# A nanobody against a helix of single-stranded DNA-binding protein

A tyrosine at the end of a short helix marks this site on the target, a single-stranded DNA-binding protein from the Terrabacteria group. All structures and binding outcomes here came from a structure prediction model, and none was measured experimentally.

Target: MLNRVVLIGRLTRDPELRYTPNGIAVASFTLAVNRPWLNQQGEREADFIPIVVWRKQAENCANYINKGSLVAVDGRMQVRTYETKEGQRRWVTEVVADSVRFLERRESSEPAQDFGAVGSEVEFSEEDLPF

Starting nanobody: QVQLQESGGGLVQAGGSLRLSCAASGITGRMGKVAWYRQTPGKQRERIAIINARNIANYVDSVKGRFTISRDDAKNTMYLQMNSLIPEDTAVYYCNLLHVSNGRFQYFWGRGTQVTVSS

This is the structural model for those sequences.
Amino acid sequence: MLNRVVLIGRLTRDPELRYTPNGIAVASFTLAVNRPWLNQQGEREADFIPIVVWRKQAENCANYINKGSLVAVDGRMQVRTYETKEGQRRWVTEVVADSVRFLERRESSEPAQDFGAVGSEVEFSEEDLPF
Amino acid sequence: QVQLQESGGGLVQAGGSLRLSCAASGITGRMGKVAWYRQTPGKQRERIAIINARNIANYVDSVKGRFTISRDDAKNTMYLQMNSLIPEDTAVYYCNLLHVSNGRFQYFWGRGTQVTVSS
Repeated sequence: MLNRVVLIGRLTRDPELRYTPNGIAVASFTLAVNRPWLNQQGEREADFIPIVVWRKQAENCANYINKGSLVAVDGRMQVRTYETKEGQRRWVTEVVADSVRFLERRESSEPAQDFGAVGSEVEFSEEDLPF
Repeated sequence: QVQLQESGGGLVQAGGSLRLSCAASGITGRMGKVAWYRQTPGKQRERIAIINARNIANYVDSVKGRFTISRDDAKNTMYLQMNSLIPEDTAVYYCNLLHVSNGRFQYFWGRGTQVTVSS
């Protein structure tokens, strides 16, 4: 069954890292993904997409990315449901990441700058890879 | 036990510079993500600079171009170079470290150092 989401965007806040009762790391953040078009006022709007990352990648995200970081997310869309205390069903749509790649160059990067060397500067070290 | 201690704060005239240091003790392995926060009385702490374990730094707009965060992993020390200081920079400055303890990453805080910028 095919379920694949690929996104490039910037974090709106630092990742929130927590551990489940069983000691499994989980990190969450929201990714701002610019739309490819302008609105009626000539402004570029963004979609804000919740991202969930598990295990070693969660810890890597907490260590290596922060608000404003440019990342690529490759994962799966998941829809969760729960009931409120009032008995109402709620749907939460999120992307569960299979991989998160850091695209930002070192501290000298500026907004609007071309990132032509992305593949050489943004790869995790071997110990940072999620496998 | 991981402990953080800031130093280098003090009184400085507007336009001046200060360099804050934060020494980490009790570190096992390399430091994780490090940050500097500041707090004025009655307000919440504000993160002003952060640098990750790959030396990628980010700043809030109010300090970009004036402040530089850095780290020396061999000495378990982080720094904040503050240039072109203005009275609005007056605050208690705190260092913050994400580091492993008992198999889990946790945040550790310093006690803070006062920076006062006079006009």

Numbering is sequential along each chain, not an antibody scheme. At the start, the nanobody's CDR2 lay against target Tyr64, and Lys33 of CDR1 hydrogen-bonded to the backbone of target Ala62 and Ile65. CDR3 reached from the helix to target Tyr19 on a strand, while framework Arg47 formed a salt bridge with target Asp14. A script made each candidate from the best design so far, called the parent.

## 1. Ile50→Tyr

Framework Ile50 rested against Asn66, in a target loop. Tyrosine was predicted to be deleterious, and the parent stayed. The nanobody could no longer be placed reliably, perhaps because the ring needed more room than the loop allowed.

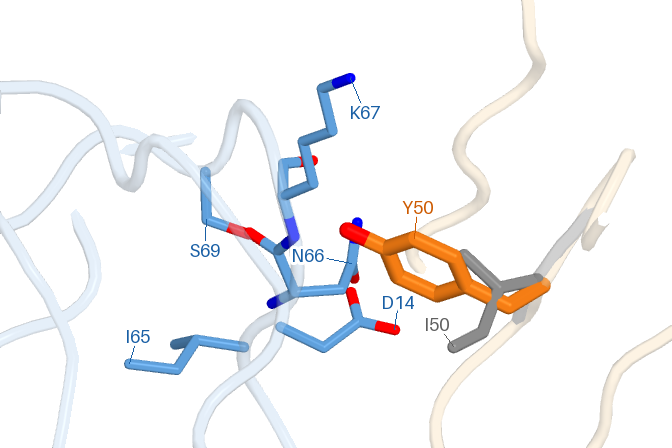
Ile50→Tyr on the parent's pose, with the old side chain gray, the new one orange, and target residues including Asn66 and Lys67 blue. Each close-up shows one of several predicted models, with close polar atoms joined by dashes; the text counts only contacts that most of the models share.

## 2. Phe105→Trp

In CDR3, Phe105 lay on target Glu59 and Asn63 and made a backbone hydrogen bond to target Tyr19. With tryptophan, predicted affinity increased greatly, and this candidate became the parent. Trp105 had the same partners, so the contacts alone did not explain the gain.

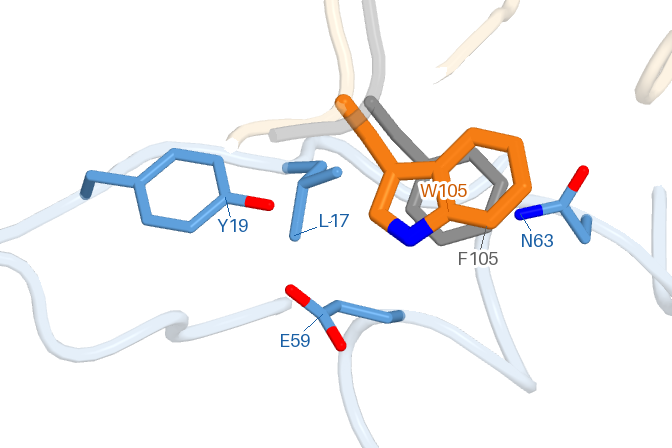
Phe105→Trp beside target Leu17, Tyr19, Glu59 and Asn63.

## 3. Ala53→Pro

Ala53 of CDR2 only grazed target Tyr64 in this parent. The modelled interface improved with proline, which was carried forward. Pro53 packed against the tyrosine, probably offering the aromatic ring more nonpolar surface while stiffening the loop.

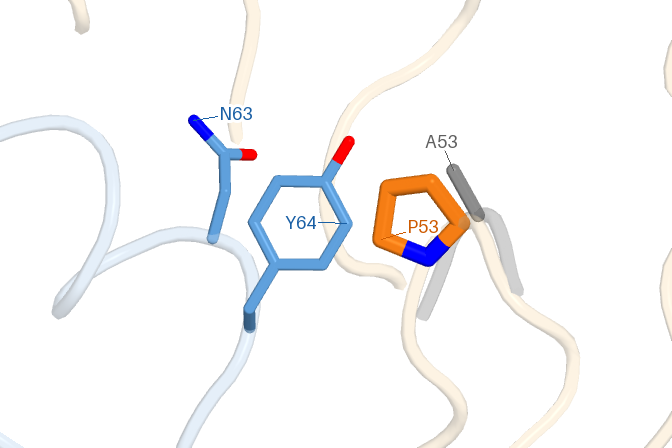
Ala53→Pro next to target Asn63 and Tyr64.

## 4. Pro53→Glu

Glutamate replaced the proline lying on target Tyr64. The change was predicted to be severely damaging and was discarded. No dependable pose emerged; a flexible, charged side chain was presumably a poor substitute for a compact ring against the tyrosine.

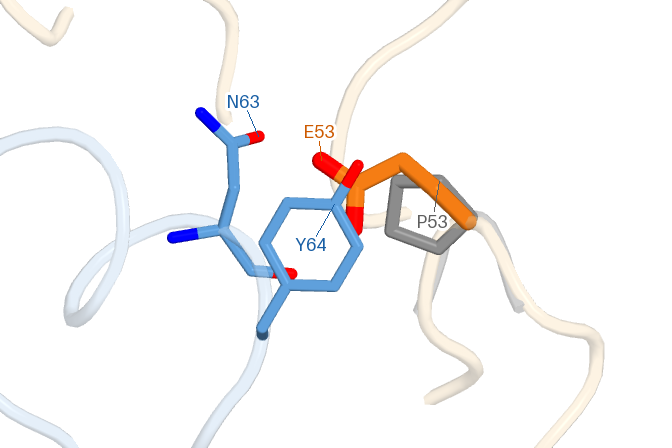
Pro53→Glu overlaid on the parent's pose, with target Asn63 and Tyr64.

## 5. Tyr107→Phe

Tyr107 of CDR3 brushed target Pro15. Removing its hydroxyl was predicted to be neutral, so the parent kept tyrosine. Phe107 made no lasting contact, suggesting a peripheral position. Elsewhere, target Asn66 switched its hydrogen bond from binder Asn58 to Lys33, and binder Arg54 left target Asp128.

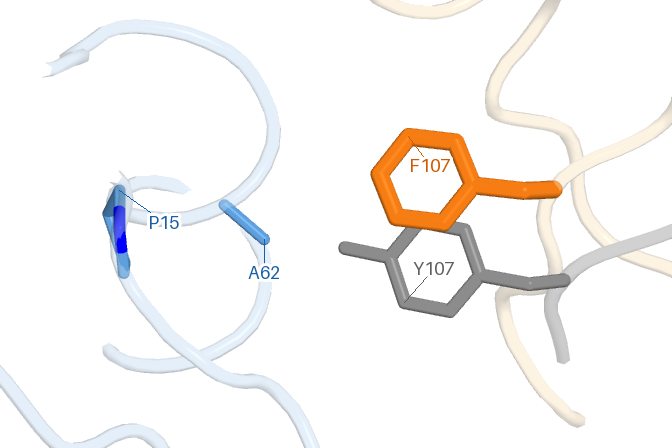
Tyr107→Phe near target Pro15 and Ala62.

## 6. Asn52→Leu

Asn52 of CDR2 both leaned on target Tyr64 and hydrogen-bonded to its backbone. The modelled interface deteriorated sharply with leucine, and asparagine stayed. Leu52 preserved the packing but not the bond, and binder Asn58 lost its bond to target Asn66. Leucine is similar in size, so the likely cost was leaving a backbone group without its polar partner.

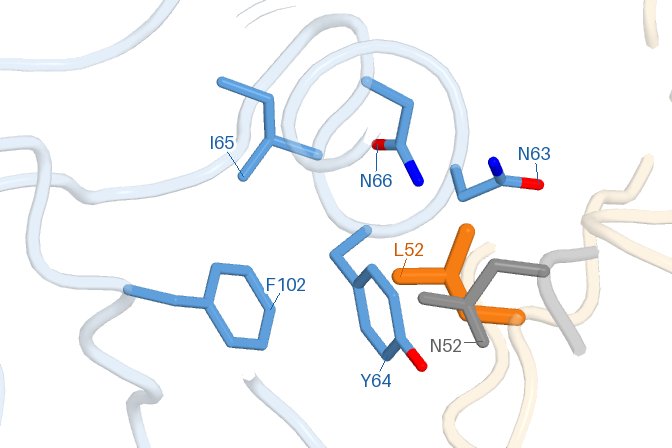
Asn52→Leu among target Asn63, Tyr64, Ile65 and Asn66.

## 7. Pro53→Lys

The binder's proline against target Tyr64 was next exchanged for lysine. Predicted affinity decreased, and the parent was retained. Lys53 merely skimmed target Asn63 and Tyr64, the pose shifted, and binder Lys33 lost its backbone hydrogen bond to Asn63. With both charges disfavored, proline's shape and rigidity seemed to be what mattered.

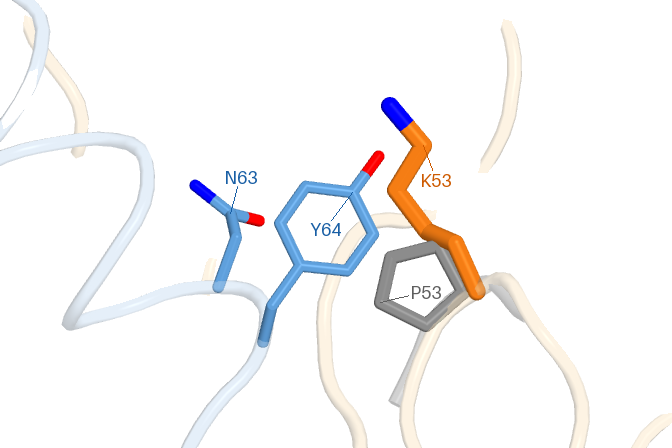
Pro53→Lys beside target Asn63 and Tyr64.

## 8. Arg54→Ser/Asn55→Gly/Ile56→Leu/His99→Ala

In CDR2, Arg54 lay against target Tyr64 and Asp128, and Ile56 lightly touched target Phe102 and Glu104. Binder Asn55 and His99, the latter in CDR3, had no consistent partners. Together the changes were predicted to be beneficial, and all four entered the parent.

The nanobody settled differently, without the bond from its Asn58 to target Asn66. Ser54, Gly55 and Leu56 each grazed target Arg106, with Ser54 also brushing Tyr64 and Leu56 brushing Glu104; Ala99 made no steady contact. Such faint contacts did not account for the gain, and no single change could be credited.

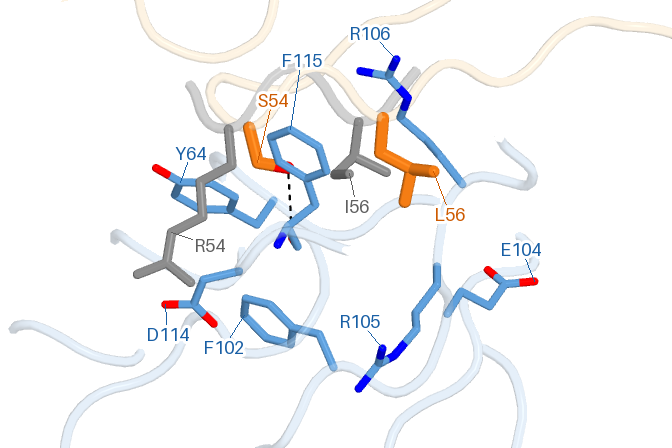
Arg54→Ser/Ile56→Leu with target residues including Tyr64, Phe102, Glu104 and Arg106.

## 9. Trp105→Phe

Binder Trp105 now covered target Leu17, Glu59 and Asn63, with its backbone bond to Tyr19 intact. The return to phenylalanine was predicted to be tolerated, without advantage, so tryptophan remained. Phe105 made the same contacts in a shifted pose. Tryptophan's earlier large benefit apparently depended on the surrounding design.

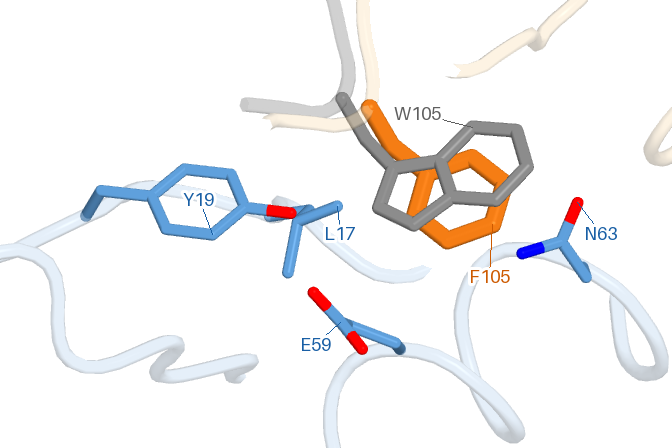
Trp105→Phe against target Leu17, Tyr19, Glu59 and Asn63.

## 10. Lys33→Tyr/Leu56→Gln/Arg104→Phe/Trp105→Arg

Binder Lys33 hydrogen-bonded to target Ala62, Asn63 and Asn66, while Leu56 skimmed target Glu104 and Arg106. In CDR3, Arg104 rested on target Tyr19, and Trp105 spanned the strand and helix. Predicted affinity fell steeply, and none of the changes was kept. The model found no convincing pose. Losing the lysine's bonds or the aromatic packing could each have contributed, but this candidate could not separate them.

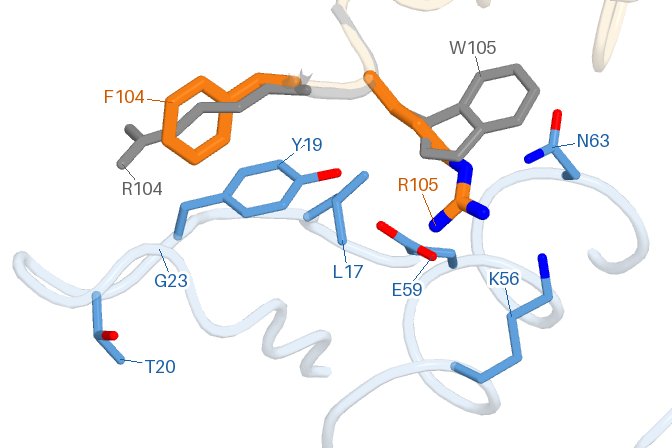
Arg104→Phe/Trp105→Arg laid onto the parent's pose, near target Leu17, Tyr19, Glu59 and Asn63.

## 11. Tyr107→Met

In this parent, binder Tyr107 just reached target Ala62. Methionine left predicted affinity essentially unchanged and was not adopted. Like phenylalanine earlier, it found no stable partner, as would be expected at the rim of an interface.

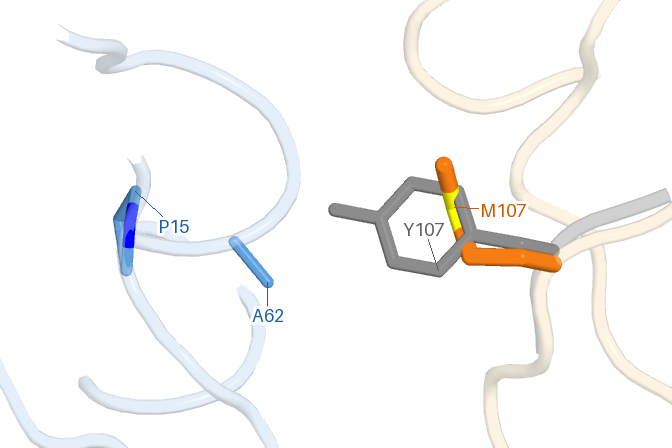
Tyr107→Met with target Pro15 and Ala62.

## 12. Ser54→Gly

Ser54 of CDR2 made glancing contact with target Tyr64 and Arg106. Glycine was predicted to be neutral, and serine stayed. The same light contacts persisted, so the serine side chain probably contributed little.

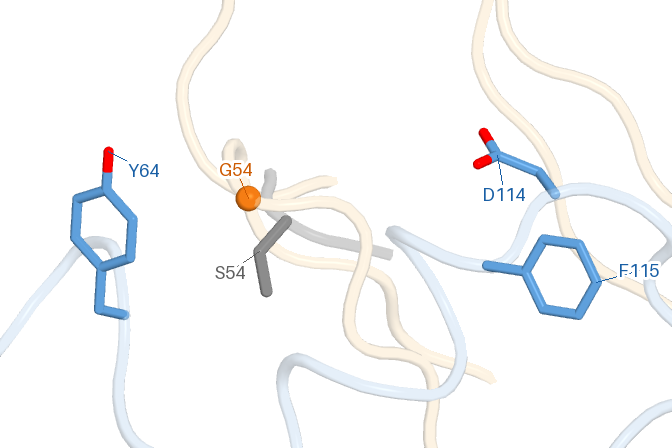
Ser54→Gly near target Tyr64, Asp114 and Phe115.

## 13. Lys33→Tyr

Binder Lys33 packed against target Ala62 and Asn63, bonding to the Ala62 backbone, to Asn66 and, through its own backbone, to Asn63. Tyrosine alone was predicted to be highly damaging and was rejected. No reliable pose remained. A lysine amine suits the free carbonyls at the end of a helix, a role a bulky phenol probably could not fill. This change could have sufficed to sink candidate 10, though that did not clear the other three.

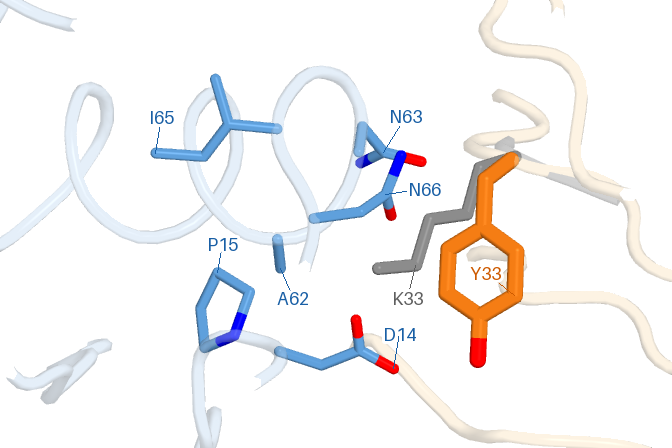
Lys33→Tyr on the parent's pose, with target residues including Ala62, Asn63, Ile65 and Asn66.

## 14. Gly32→Phe

Gly32 of CDR1 sat in slight contact with target Asn63. With phenylalanine the modelled interface deteriorated badly, so glycine was retained. The complex could not be modelled with confidence; a side chain here may have crowded the helix or distorted the loop carrying Lys33.

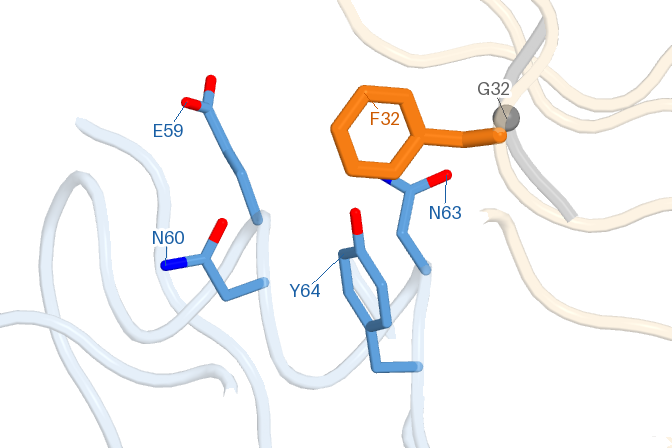
Gly32→Phe overlaid on the parent's pose, beside target Glu59, Asn60, Asn63 and Tyr64.

## 15. Ser54→Gly/Gly55→Asn/Leu56→Ile/Ala99→His

The three CDR2 residues all brushed target Arg106, while Ala99 had no regular partner. The combination was predicted to be deleterious, and the parent stood. Gly54 kept its light contacts, Asn55 and His99 held none, and Ile56 packed against target Phe102 and Arg106, so closer packing did not ensure a better prediction. Since Ser54→Gly alone had been neutral, the cost probably lay among the three reversions to starting residues.

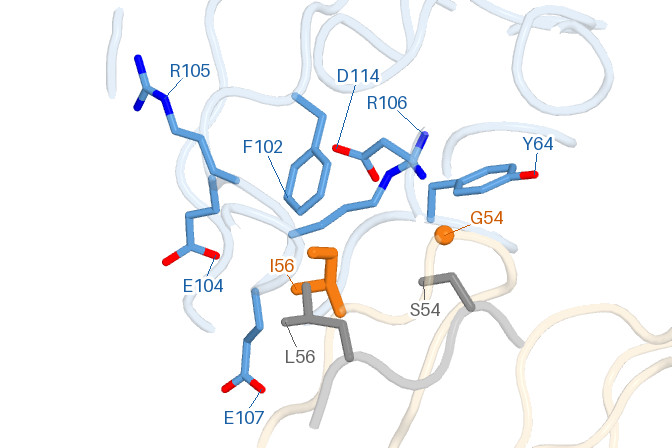
Ser54→Gly/Leu56→Ile with target residues including Tyr64, Phe102, Glu104 and Arg106.

## 16. Gly55→Thr

Binder Gly55 lay at the edge of target Arg106. Threonine was predicted to be tolerated but brought no gain, and glycine stayed. Thr55 touched the arginine just as lightly, suggesting that this position did not require glycine's flexibility.

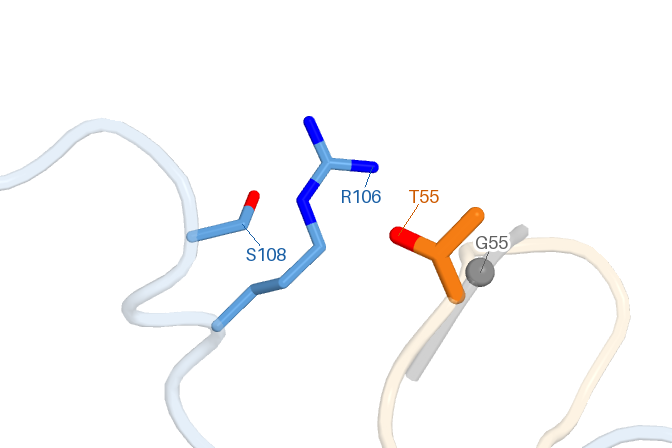
Gly55→Thr near target Arg106 and Ser108.

## 17. Gly32→Thr

Threonine replaced the CDR1 glycine that grazed target Asn63. Predicted affinity decreased greatly, and the change was dropped. Thr32 packed against Asn63 and hydrogen-bonded to it, but binder Lys33 lost its backbone bond to that residue and its packing on target Ala62. Binder Pro53 also came off Asn63. The new bond seemed to come at the expense of more valuable neighboring contacts.

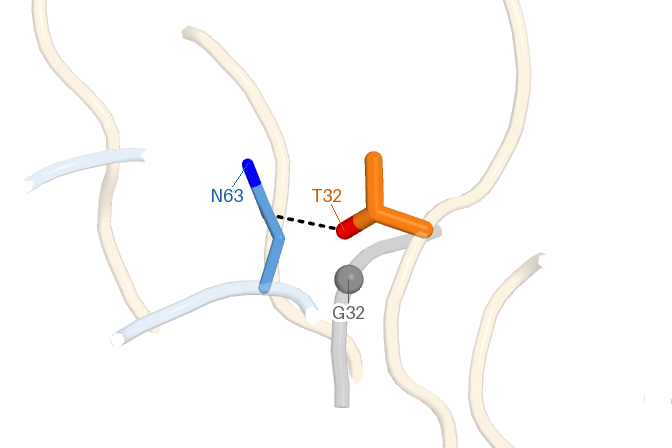
Gly32→Thr beside target Asn63.

## The final design and what the target favors

The best design was candidate 8, carrying Ala53→Pro/Arg54→Ser/Asn55→Gly/Ile56→Leu/His99→Ala/Phe105→Trp. Its interface was modelled with confidence and was predicted to be far better than the starting one.

Final nanobody: QVQLQESGGGLVQAGGSLRLSCAASGITGRMGKVAWYRQTPGKQRERIAIINPSGLANYVDSVKGRFTISRDDAKNTMYLQMNSLIPEDTAVYYCNLLAVSNGRWQYFWGRGTQVTVSS

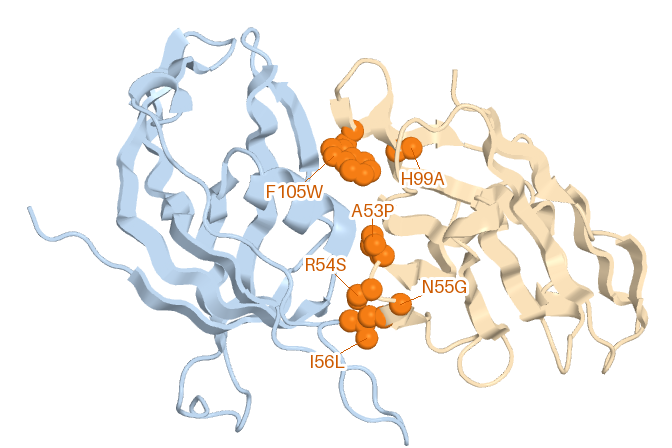
The final complex, with the target pale blue, the binder pale orange, and side chains that differ from the start as orange spheres.

The predictions favored a binder fitted closely around the end of the target helix, from Ala62 to Asn66. On the binder, that meant Lys33 and Asn52 as polar partners for the target backbone, glycine at 32 to leave room, and proline at 53 against target Asn63 and Tyr64. An aromatic residue at 105 bridged the helix and the strand bearing Leu17 and Tyr19, with tryptophan and phenylalanine comparable in the final setting. Binder Ile50 rested on target Asn66, and Arg47, Leu98 and Arg104 completed the interface, although those three were never changed individually.

Binder positions 54, 55 and 107 accepted the single changes tried, while the set Ser54, Gly55, Leu56 and Ala99 was favored as a group. The predictions argued against tyrosine at 33 or 50, charge at 53, a nonpolar replacement for Asn52, and an added side chain at 32, even one that made a hydrogen bond of its own.